# Recognition of AlpA by an antibody Fv

The starting design is an antibody Fv of 226 residues, modelled against the prophage CP4-57 regulatory protein AlpA of Gammaproteobacteria. Every structure here is a prediction, and every judgement of binding is inferred from such structures, with nothing measured.

Target sequence: MKIQTTTFIPVQRKPKDRLVRERECRAITGLARQRRWELEKQGKFPKRVYLGKRSVAWRLSDLEKWIEEVSENGLI

Starting design: VH: QITLKESGPTLVKPTQTLTLTCTFSGFSPSGSIVHDSWIRQPPGKALEWLALINPHGGALNNPSLKSRLTVTKDTSKNQVVLTMTNMDPVDTATYYCARLDILTGDEYWGQGTLVTVSS VL: DIQMTQSPSSLSTSVGDRVTITCRASQGINKDLAWYQQKPGKAPKLLIYEASSLASGVASRFSGSGSGTDFTFTISSLQPEDVATYFCQQSYTLSRTFGQGTKLEIK

Predicted structure:
Amino acid sequence: MKIQTTTFIPVQRKPKDRLVRERECRAITGLARQRRWELEKQGKFPKRVYLGKRSVAWRLSDLEKWIEEVSENGLI
Amino acid sequence: QITLKESGPTLVKPTQTLTLTCTFSGFSPSGSIVHDSWIRQPPGKALEWLALINPHGGALNNPSLKSRLTVTKDTSKNQVVLTMTNMDPVDTATYYCARLDILTGDEYWGQGTLVTVSS
Amino acid sequence: DIQMTQSPSSLSTSVGDRVTITCRASQGINKDLAWYQQKPGKAPKLLIYEASSLASGVASRFSGSGSGTDFTFTISSLQPEDVATYFCQQSYTLSRTFGQGTKLEIK
């Protein structure tokens, strides 16, 4: 494998990871629910974490990584 | 009621860097989830979205301007800052900041500031 | 980028008339469309979000409809204070794009 992500975290660390629900996910990503589902089906958005029968969330770290990737590689 | 105000230079020479600050003041609902955006409008032309910054400081820039834009947020000062490098006369426009409350759908805009780029 | 095309580009009607403005997206955008009002020398004001939802404090004479590629904005009974330029904006992609605007005047 040629690519290895080397991440240096600044001296001041970010808060610990947490799960993010629908309204905060929309605020973080700027995308509506249906668009996120379309992108997830294409492998272009972080997979949902199921918390129960109708309860979903996303890892904050996954959303932040996704923001970084989209910023560098182009918007979708 | 939240108010937004853009501040910064109104005249910039070609190739210089523009820095604009959006300052938020007034009452806002507790626990609001928001986006903040920068938008510009050249005289007599359509609005152009420049960037969005999320509550966590993640910025998403218009890809047609990607390398020229930096957006940061300082919640302790209630400020969002736009930096745009290598200004050109075509960048002459009124620059606006805006805040969207995701829960209510309410959107608040600053009055705008005209930035003229000329020799 | 998703292009947003408005029609008409300008419109002159009488107080009390029904006004209809359309916006067409170059690809499907679900209901991720907003309508704005901009008066001369002023910042835009959000009127409609998510194609049909009325923003807070906006008069009920304003409405929106549509999904996919074709969207309609309506003023049911034009008032003198409605003289402005109106434009749509898609938020389906992160690269938000705006329509060119429709200038509304009173005869």

Residues are numbered sequentially along each chain, with no antibody numbering scheme. The heavy-chain loops gather around the target helix bearing Arg23, Glu24, Arg26, Ala27 and Ile28, and CDR-H2 also reaches target Ile67 and Ser71. The light chain meets target Arg26, the loop at Gly30 and Leu31, and the helical residues Gln34, Arg35 and Glu38. The target's tail, ending in Leu75 and Ile76, lies between CDR-L3 and the heavy chain. Each design is made from, and compared with, the best one so far, called the baseline.

Design 1. Tryptophan goes in place of heavy-chain His35, a CDR-H1 residue that rests on target Ala27 and hydrogen-bonds to the backbone of target Arg26 and Ala27. The mutation is evaluated for its effect on binding, and the prediction is strongly unfavorable. No reliable arrangement of the complex emerges. The larger indole probably cannot fit against the helix while keeping the histidine's hydrogen bonding. His35 stays.

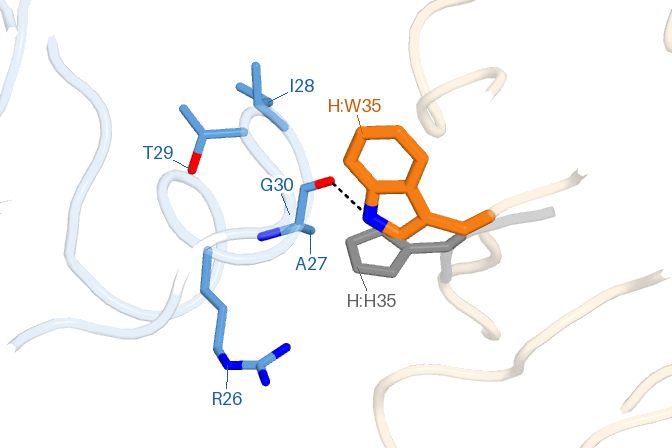
Tryptophan (orange) in place of heavy-chain His35 (gray), with target Arg26 through Gly30 in blue. Only one of the repeated predictions is pictured each time, with dashes for its possible hydrogen bonds; the text goes by what most predictions agree on, which may be fewer bonds.

Design 2. Leucine goes in place of heavy-chain Asn54 in CDR-H2, which lies against target Ile28 and hydrogen-bonds to its backbone. What this does to the binder is lower its predicted affinity. The model leaves the binding geometry uncertain. Leucine is close to asparagine in size but has no polar group, so the missing amide is the likely cost. Asn54 is retained.

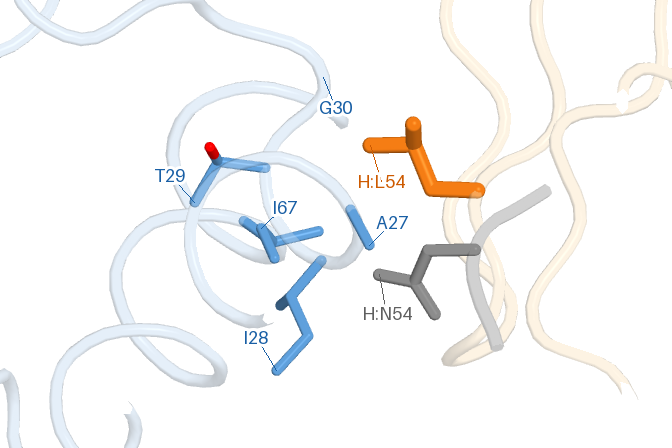
Leucine in place of heavy-chain Asn54, with target Ala27 through Gly30 and Ile67.

Design 3. Glutamine goes in place of light-chain Glu50, the CDR-L2 residue that forms a salt bridge with target Arg26. In the computational screen, this mutation is predicted to weaken binding greatly. The Fv can no longer be placed with confidence. Because glutamine keeps the shape of glutamate and can still hydrogen-bond, the result points to the negative charge as the important feature. The baseline is unchanged.

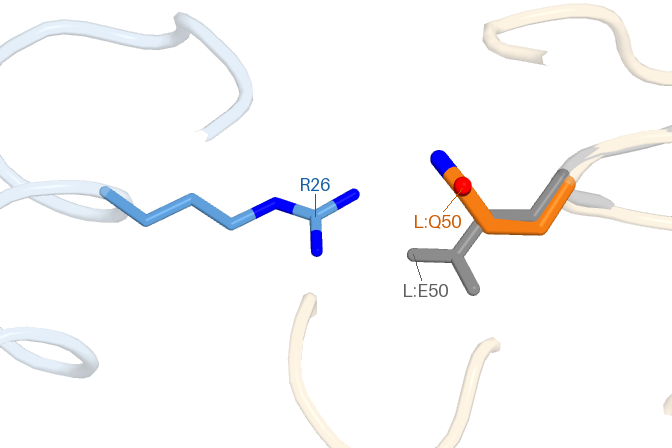
Glutamine in place of light-chain Glu50, overlaid on the earlier design's pose beside target Arg26.

Design 4. Serine goes in place of heavy-chain Gly31, a CDR-H1 residue with no persistent contact with the target. The mutation is roughly neutral for predicted binding. Serine likewise stays clear of the target. Elsewhere, light-chain Leu94 trades target Leu75 for Ile76, and heavy-chain Trp49 and Pro63 also lose touch with Leu75, which suggests that the tail can shift at little cost. The mutation is not carried forward.

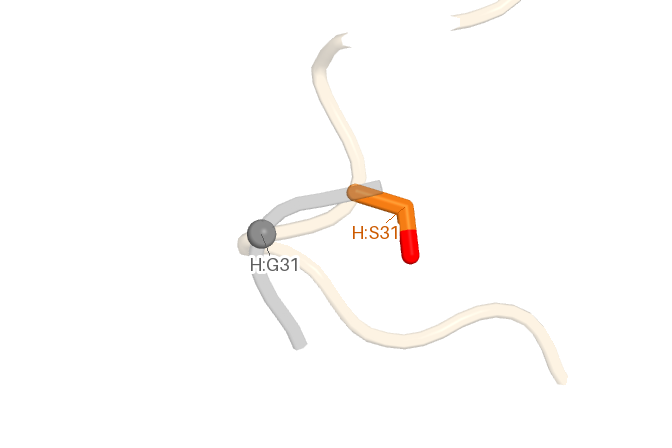
Serine in place of heavy-chain Gly31, with no target residue near enough to be drawn.

Design 5. Arginine goes in place of light-chain Tyr92 in CDR-L3, which leans on target Arg35 and hydrogen-bonds to it and to target Glu38. When this variant is assessed, its computed binding is far weaker than that of the baseline. Its contacts cannot be assigned reliably. Although arginine might pair with the glutamate, it removes the aromatic ring and brings positive charge next to a target arginine, and either could be responsible. Tyr92 remains.

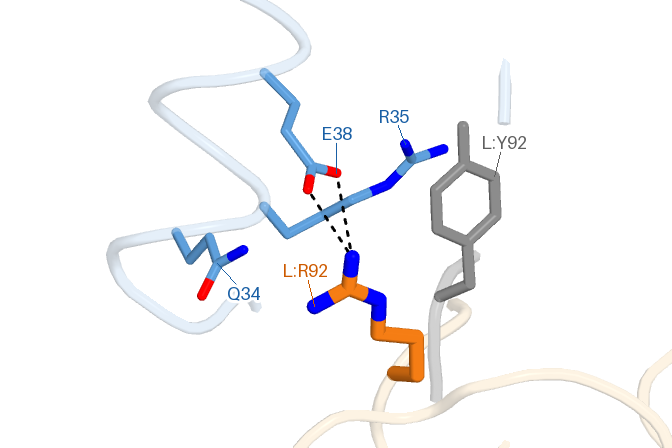
Arginine in place of light-chain Tyr92, with target Gln34, Arg35 and Glu38.

Design 6. Glutamine goes in place of heavy-chain Ile33, a CDR-H1 residue that sits against target Arg23. Carrying this mutation, the modelled complex appears much less stable than the baseline, and it has no well-defined geometry. An arginine has a hydrocarbon stem as well as a charged tip, and a flexible, polar glutamine probably covers that stem less well than isoleucine does. Ile33 is kept.

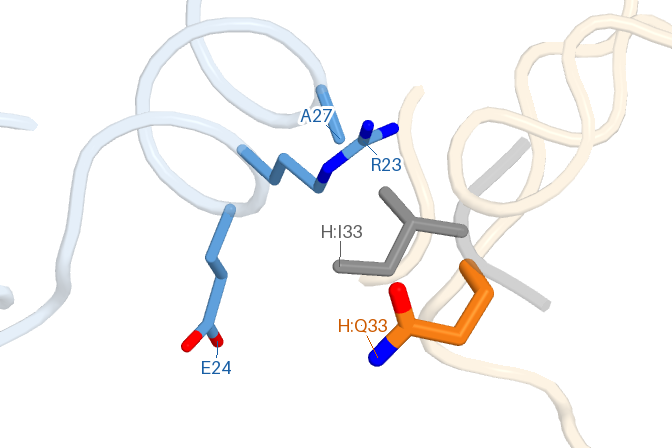
Glutamine in place of heavy-chain Ile33, with target Arg23, Glu24 and Ala27.

Design 7. Serine goes in place of light-chain Arg96, which reaches from CDR-L3 to hydrogen-bond with the backbone of target Gly30. Evaluated for its effect on binding, the mutation receives a strongly unfavorable prediction. The model finds no convincing placement. Serine is presumably too short to reach the target backbone where it leaves the helix, and it also lacks the charge. The baseline stands.

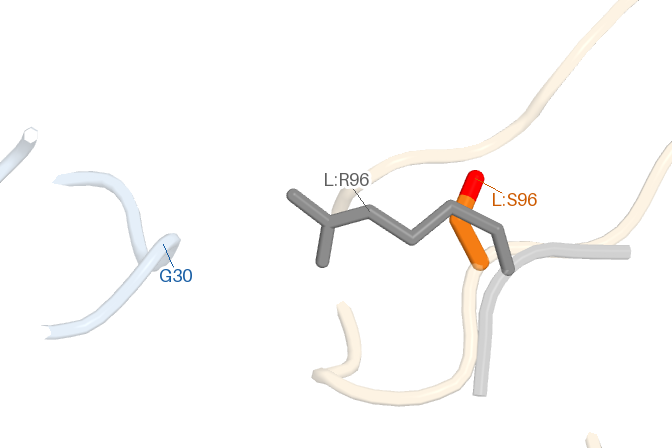
Serine in place of light-chain Arg96, overlaid on the earlier design's pose beside target Gly30.

Design 8. Aspartate goes in place of heavy-chain Leu103, a CDR-H3 residue resting on target Arg23. Its effect on the binder is to raise predicted affinity. Aspartate still lies against the arginine and now forms a salt bridge with it. The gain plausibly comes from matching the charge without giving up close contact. This design becomes the baseline.

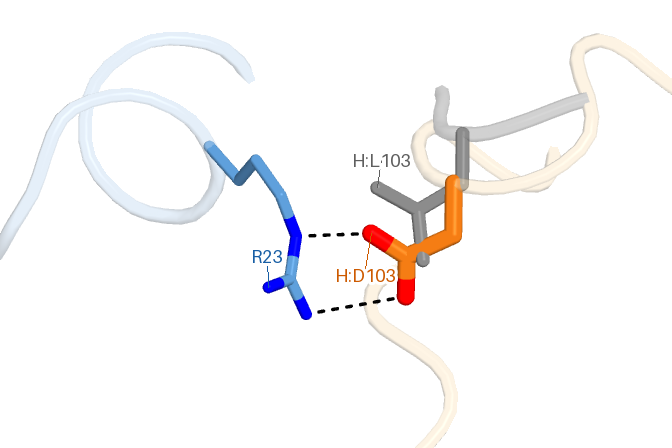
Aspartate in place of heavy-chain Leu103, with target Arg23.

Design 9. Proline goes in place of heavy-chain Asn54, the residue that touches target Ile28 and hydrogen-bonds to its backbone. The screen predicts that this mutation weakens binding. Proline keeps the contact but not the hydrogen bond. Along CDR-H2, heavy-chain His56 and Ala59 lose their hydrogen bonds to target Glu24 and Ser71, respectively, while heavy-chain Leu60 gains contact with that serine. Besides removing the amide, the rigid ring may distort the loop. The mutation is set aside.

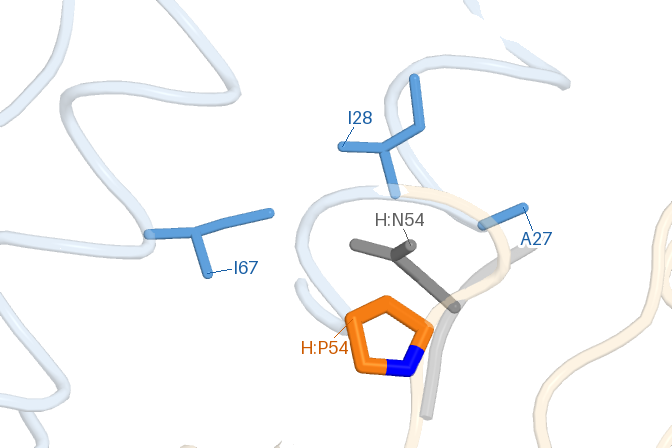
Proline in place of heavy-chain Asn54, with target Ala27, Ile28 and Ile67.

Design 10. Asparagine goes in place of light-chain Arg96, the hydrogen-bonding partner of the target's Gly30 backbone. The mutation is highly unfavorable for predicted binding, and the model gives no trustworthy contacts. Asparagine, like serine, can donate a hydrogen bond, so polarity alone seems insufficient. The position probably needs arginine's reach, its charge or both. Arg96 stays.

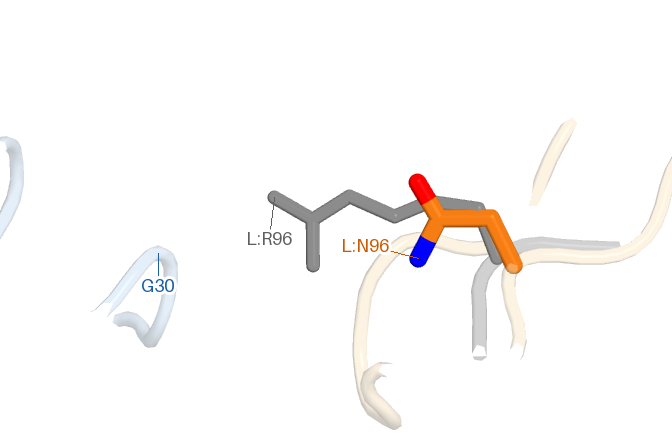
Asparagine in place of light-chain Arg96, overlaid on the earlier design's pose beside target Gly30.

Design 11. Arginine goes in place of light-chain Ser95, a CDR-L3 residue that only grazes target Leu75. On assessment, this variant's computed binding is far stronger than that of the baseline. The arginine merely brushes target Ile76, while heavy-chain His35 regains a hydrogen bond to the backbone of target Ala27. These small changes do not explain so large a gain, though a different seating of CDR-L3 against the tail is possible. The design, which also carries heavy-chain Asp103, becomes the baseline.

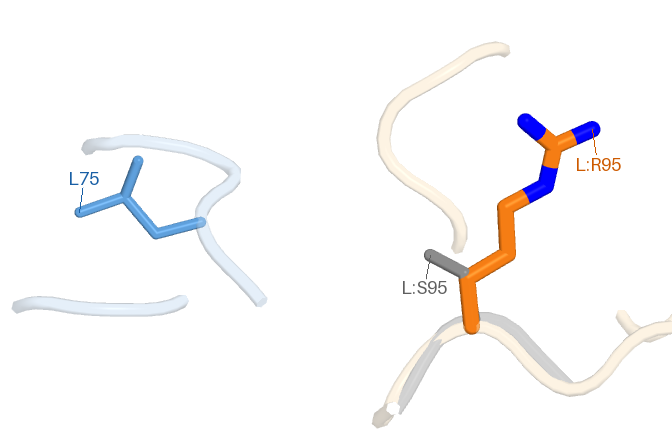
Arginine in place of light-chain Ser95, with target Leu75.

Design 12. Alanine goes in place of light-chain Leu94 in CDR-L3, which in the current baseline touches target Ile76 and shares a backbone-to-backbone hydrogen bond with it. With this mutation, the modelled complex appears more stable than the baseline. Alanine preserves both interactions, so leucine's bulk seems unnecessary for them, but the contacts do not show why alanine does better. The mutation joins the baseline.

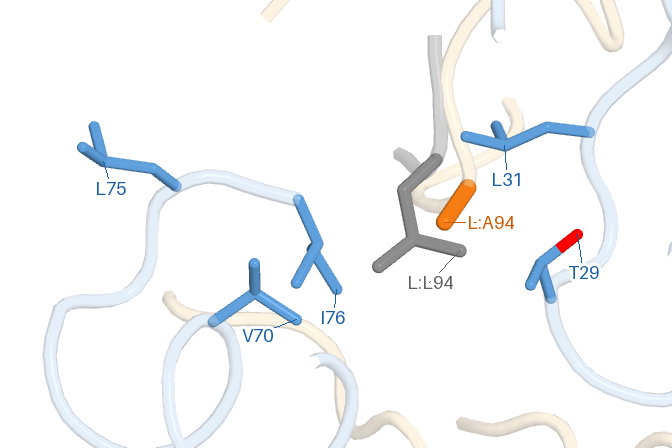
Alanine in place of light-chain Leu94, with target Thr29, Leu31, Val70, Leu75 and Ile76.

Design 13. Isoleucine goes in place of heavy-chain Asn54, which still adjoins target Ile28 and hydrogen-bonds to its backbone. The effect on binding is evaluated, and the computed verdict is strongly unfavorable. No dependable structure of the complex results. Like leucine and proline, isoleucine cannot make a side-chain hydrogen bond, the likely common cause. Its branching near the backbone may add crowding. The baseline keeps Asn54.

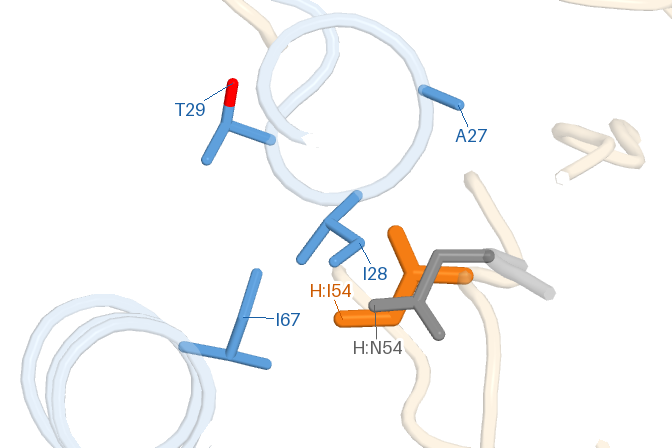
Isoleucine in place of heavy-chain Asn54, overlaid on the earlier design's pose with target Ala27, Ile28, Thr29 and Ile67.

Design 14. Tyrosine goes in place of heavy-chain Ile33, which now lies against target Arg23 and Glu24. In this binder, the mutation leaves predicted affinity about the same. Tyrosine covers the same residues. Heavy-chain His35 exchanges its hydrogen bond to target Ala27 for simple contact, and heavy-chain Asp103 gains packing against target Arg23. Heavy-chain Pro55 parts from target Ile28, and heavy-chain His56 loses a hydrogen bond to target Arg18. Taken with the glutamine result, this suggests that nonpolar surface matters more here than exact shape. Ile33 is retained.

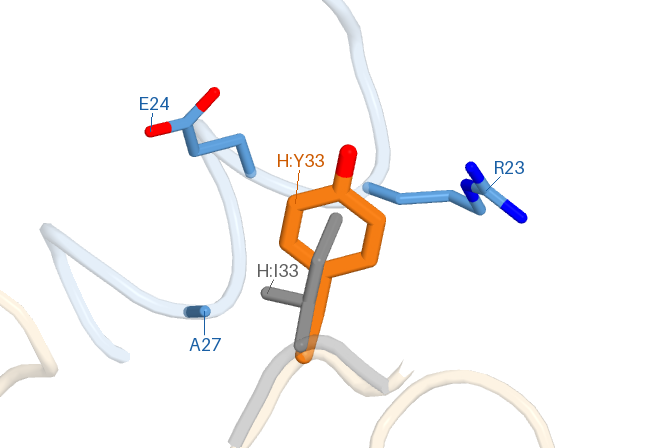
Tyrosine in place of heavy-chain Ile33, with target Arg23, Glu24 and Ala27.

Design 15. Isoleucine goes in place of light-chain Ala94, which contacts target Ile76 and pairs with its backbone. In the screen, the mutation is predicted to leave binding essentially unchanged. Isoleucine keeps the backbone hydrogen bond and lies against target Leu31, Trp66 and Leu75. Heavy-chain Trp49 and Pro63 regain target Leu75, the proline leaving target Gly74, and light-chain Thr93 meets target Ile76. The tail seems to have alternative seatings of similar worth. Since isoleucine matches alanine where leucine falls short, size alone cannot explain this position. Ala94 stays.

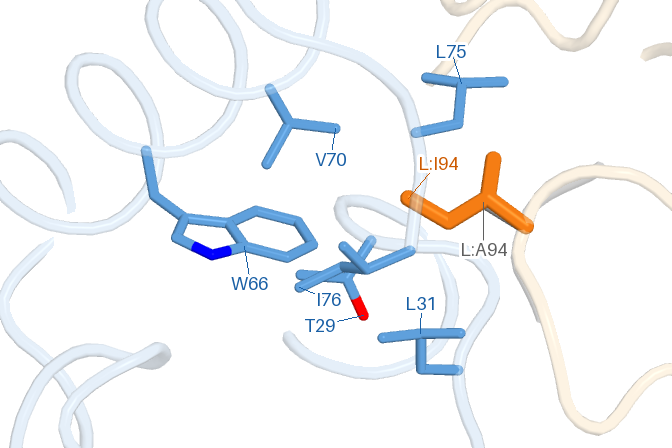
Isoleucine in place of light-chain Ala94, with target residues including Leu31, Trp66, Leu75 and Ile76.

The best design overall is design 12, with aspartate in place of heavy-chain Leu103, arginine in place of light-chain Ser95 and alanine in place of light-chain Leu94. Its predicted binding is far better than that of the starting design, and its interface is modelled with confidence. Light-chain Ala94 and Arg95 both touch target Ile76 and hydrogen-bond to it backbone to backbone, while heavy-chain Trp49, Leu60 and Pro63 gather around the same residue.

Final design: VH: QITLKESGPTLVKPTQTLTLTCTFSGFSPSGSIVHDSWIRQPPGKALEWLALINPHGGALNNPSLKSRLTVTKDTSKNQVVLTMTNMDPVDTATYYCARLDIDTGDEYWGQGTLVTVSS VL: DIQMTQSPSSLSTSVGDRVTITCRASQGINKDLAWYQQKPGKAPKLLIYEASSLASGVASRFSGSGSGTDFTFTISSLQPEDVATYFCQQSYTARRTFGQGTKLEIK

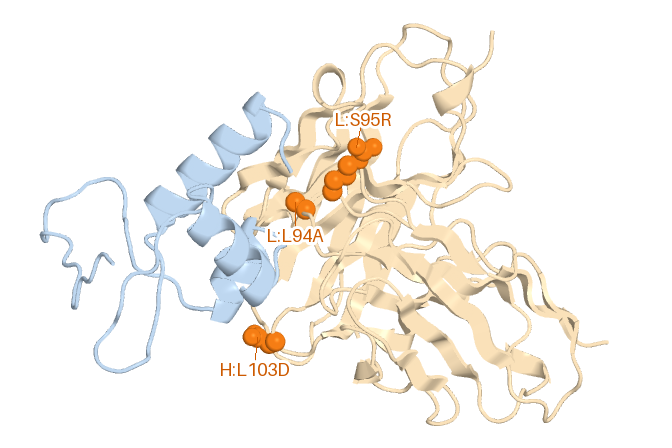
The whole final complex, with the target in pale blue, the binder in pale orange and the side chains that differ from the start as orange spheres.

Against AlpA, the predictions favor acidic side chains opposite the arginines of the contacted helix: heavy-chain Asp103 for target Arg23, and light-chain Glu50 for target Arg26. They favor side chains that hydrogen-bond to the target backbone from Ala27 to Gly30, namely heavy-chain His35 and Asn54 and light-chain Arg96. They also favor a nonpolar or aromatic residue at heavy-chain position 33, and tyrosine at light-chain position 92 facing target Arg35 and Glu38. Beside the target's tail, they prefer arginine at light-chain position 95 with alanine or isoleucine at 94, for reasons that remain uncertain. In the heavy chain, they argue against tryptophan's bulk at 35, nonpolar residues at 54 and glutamine at 33. In the light chain, they argue against removing the charge at 50, placing arginine at 92 and shortening the side chain at 96.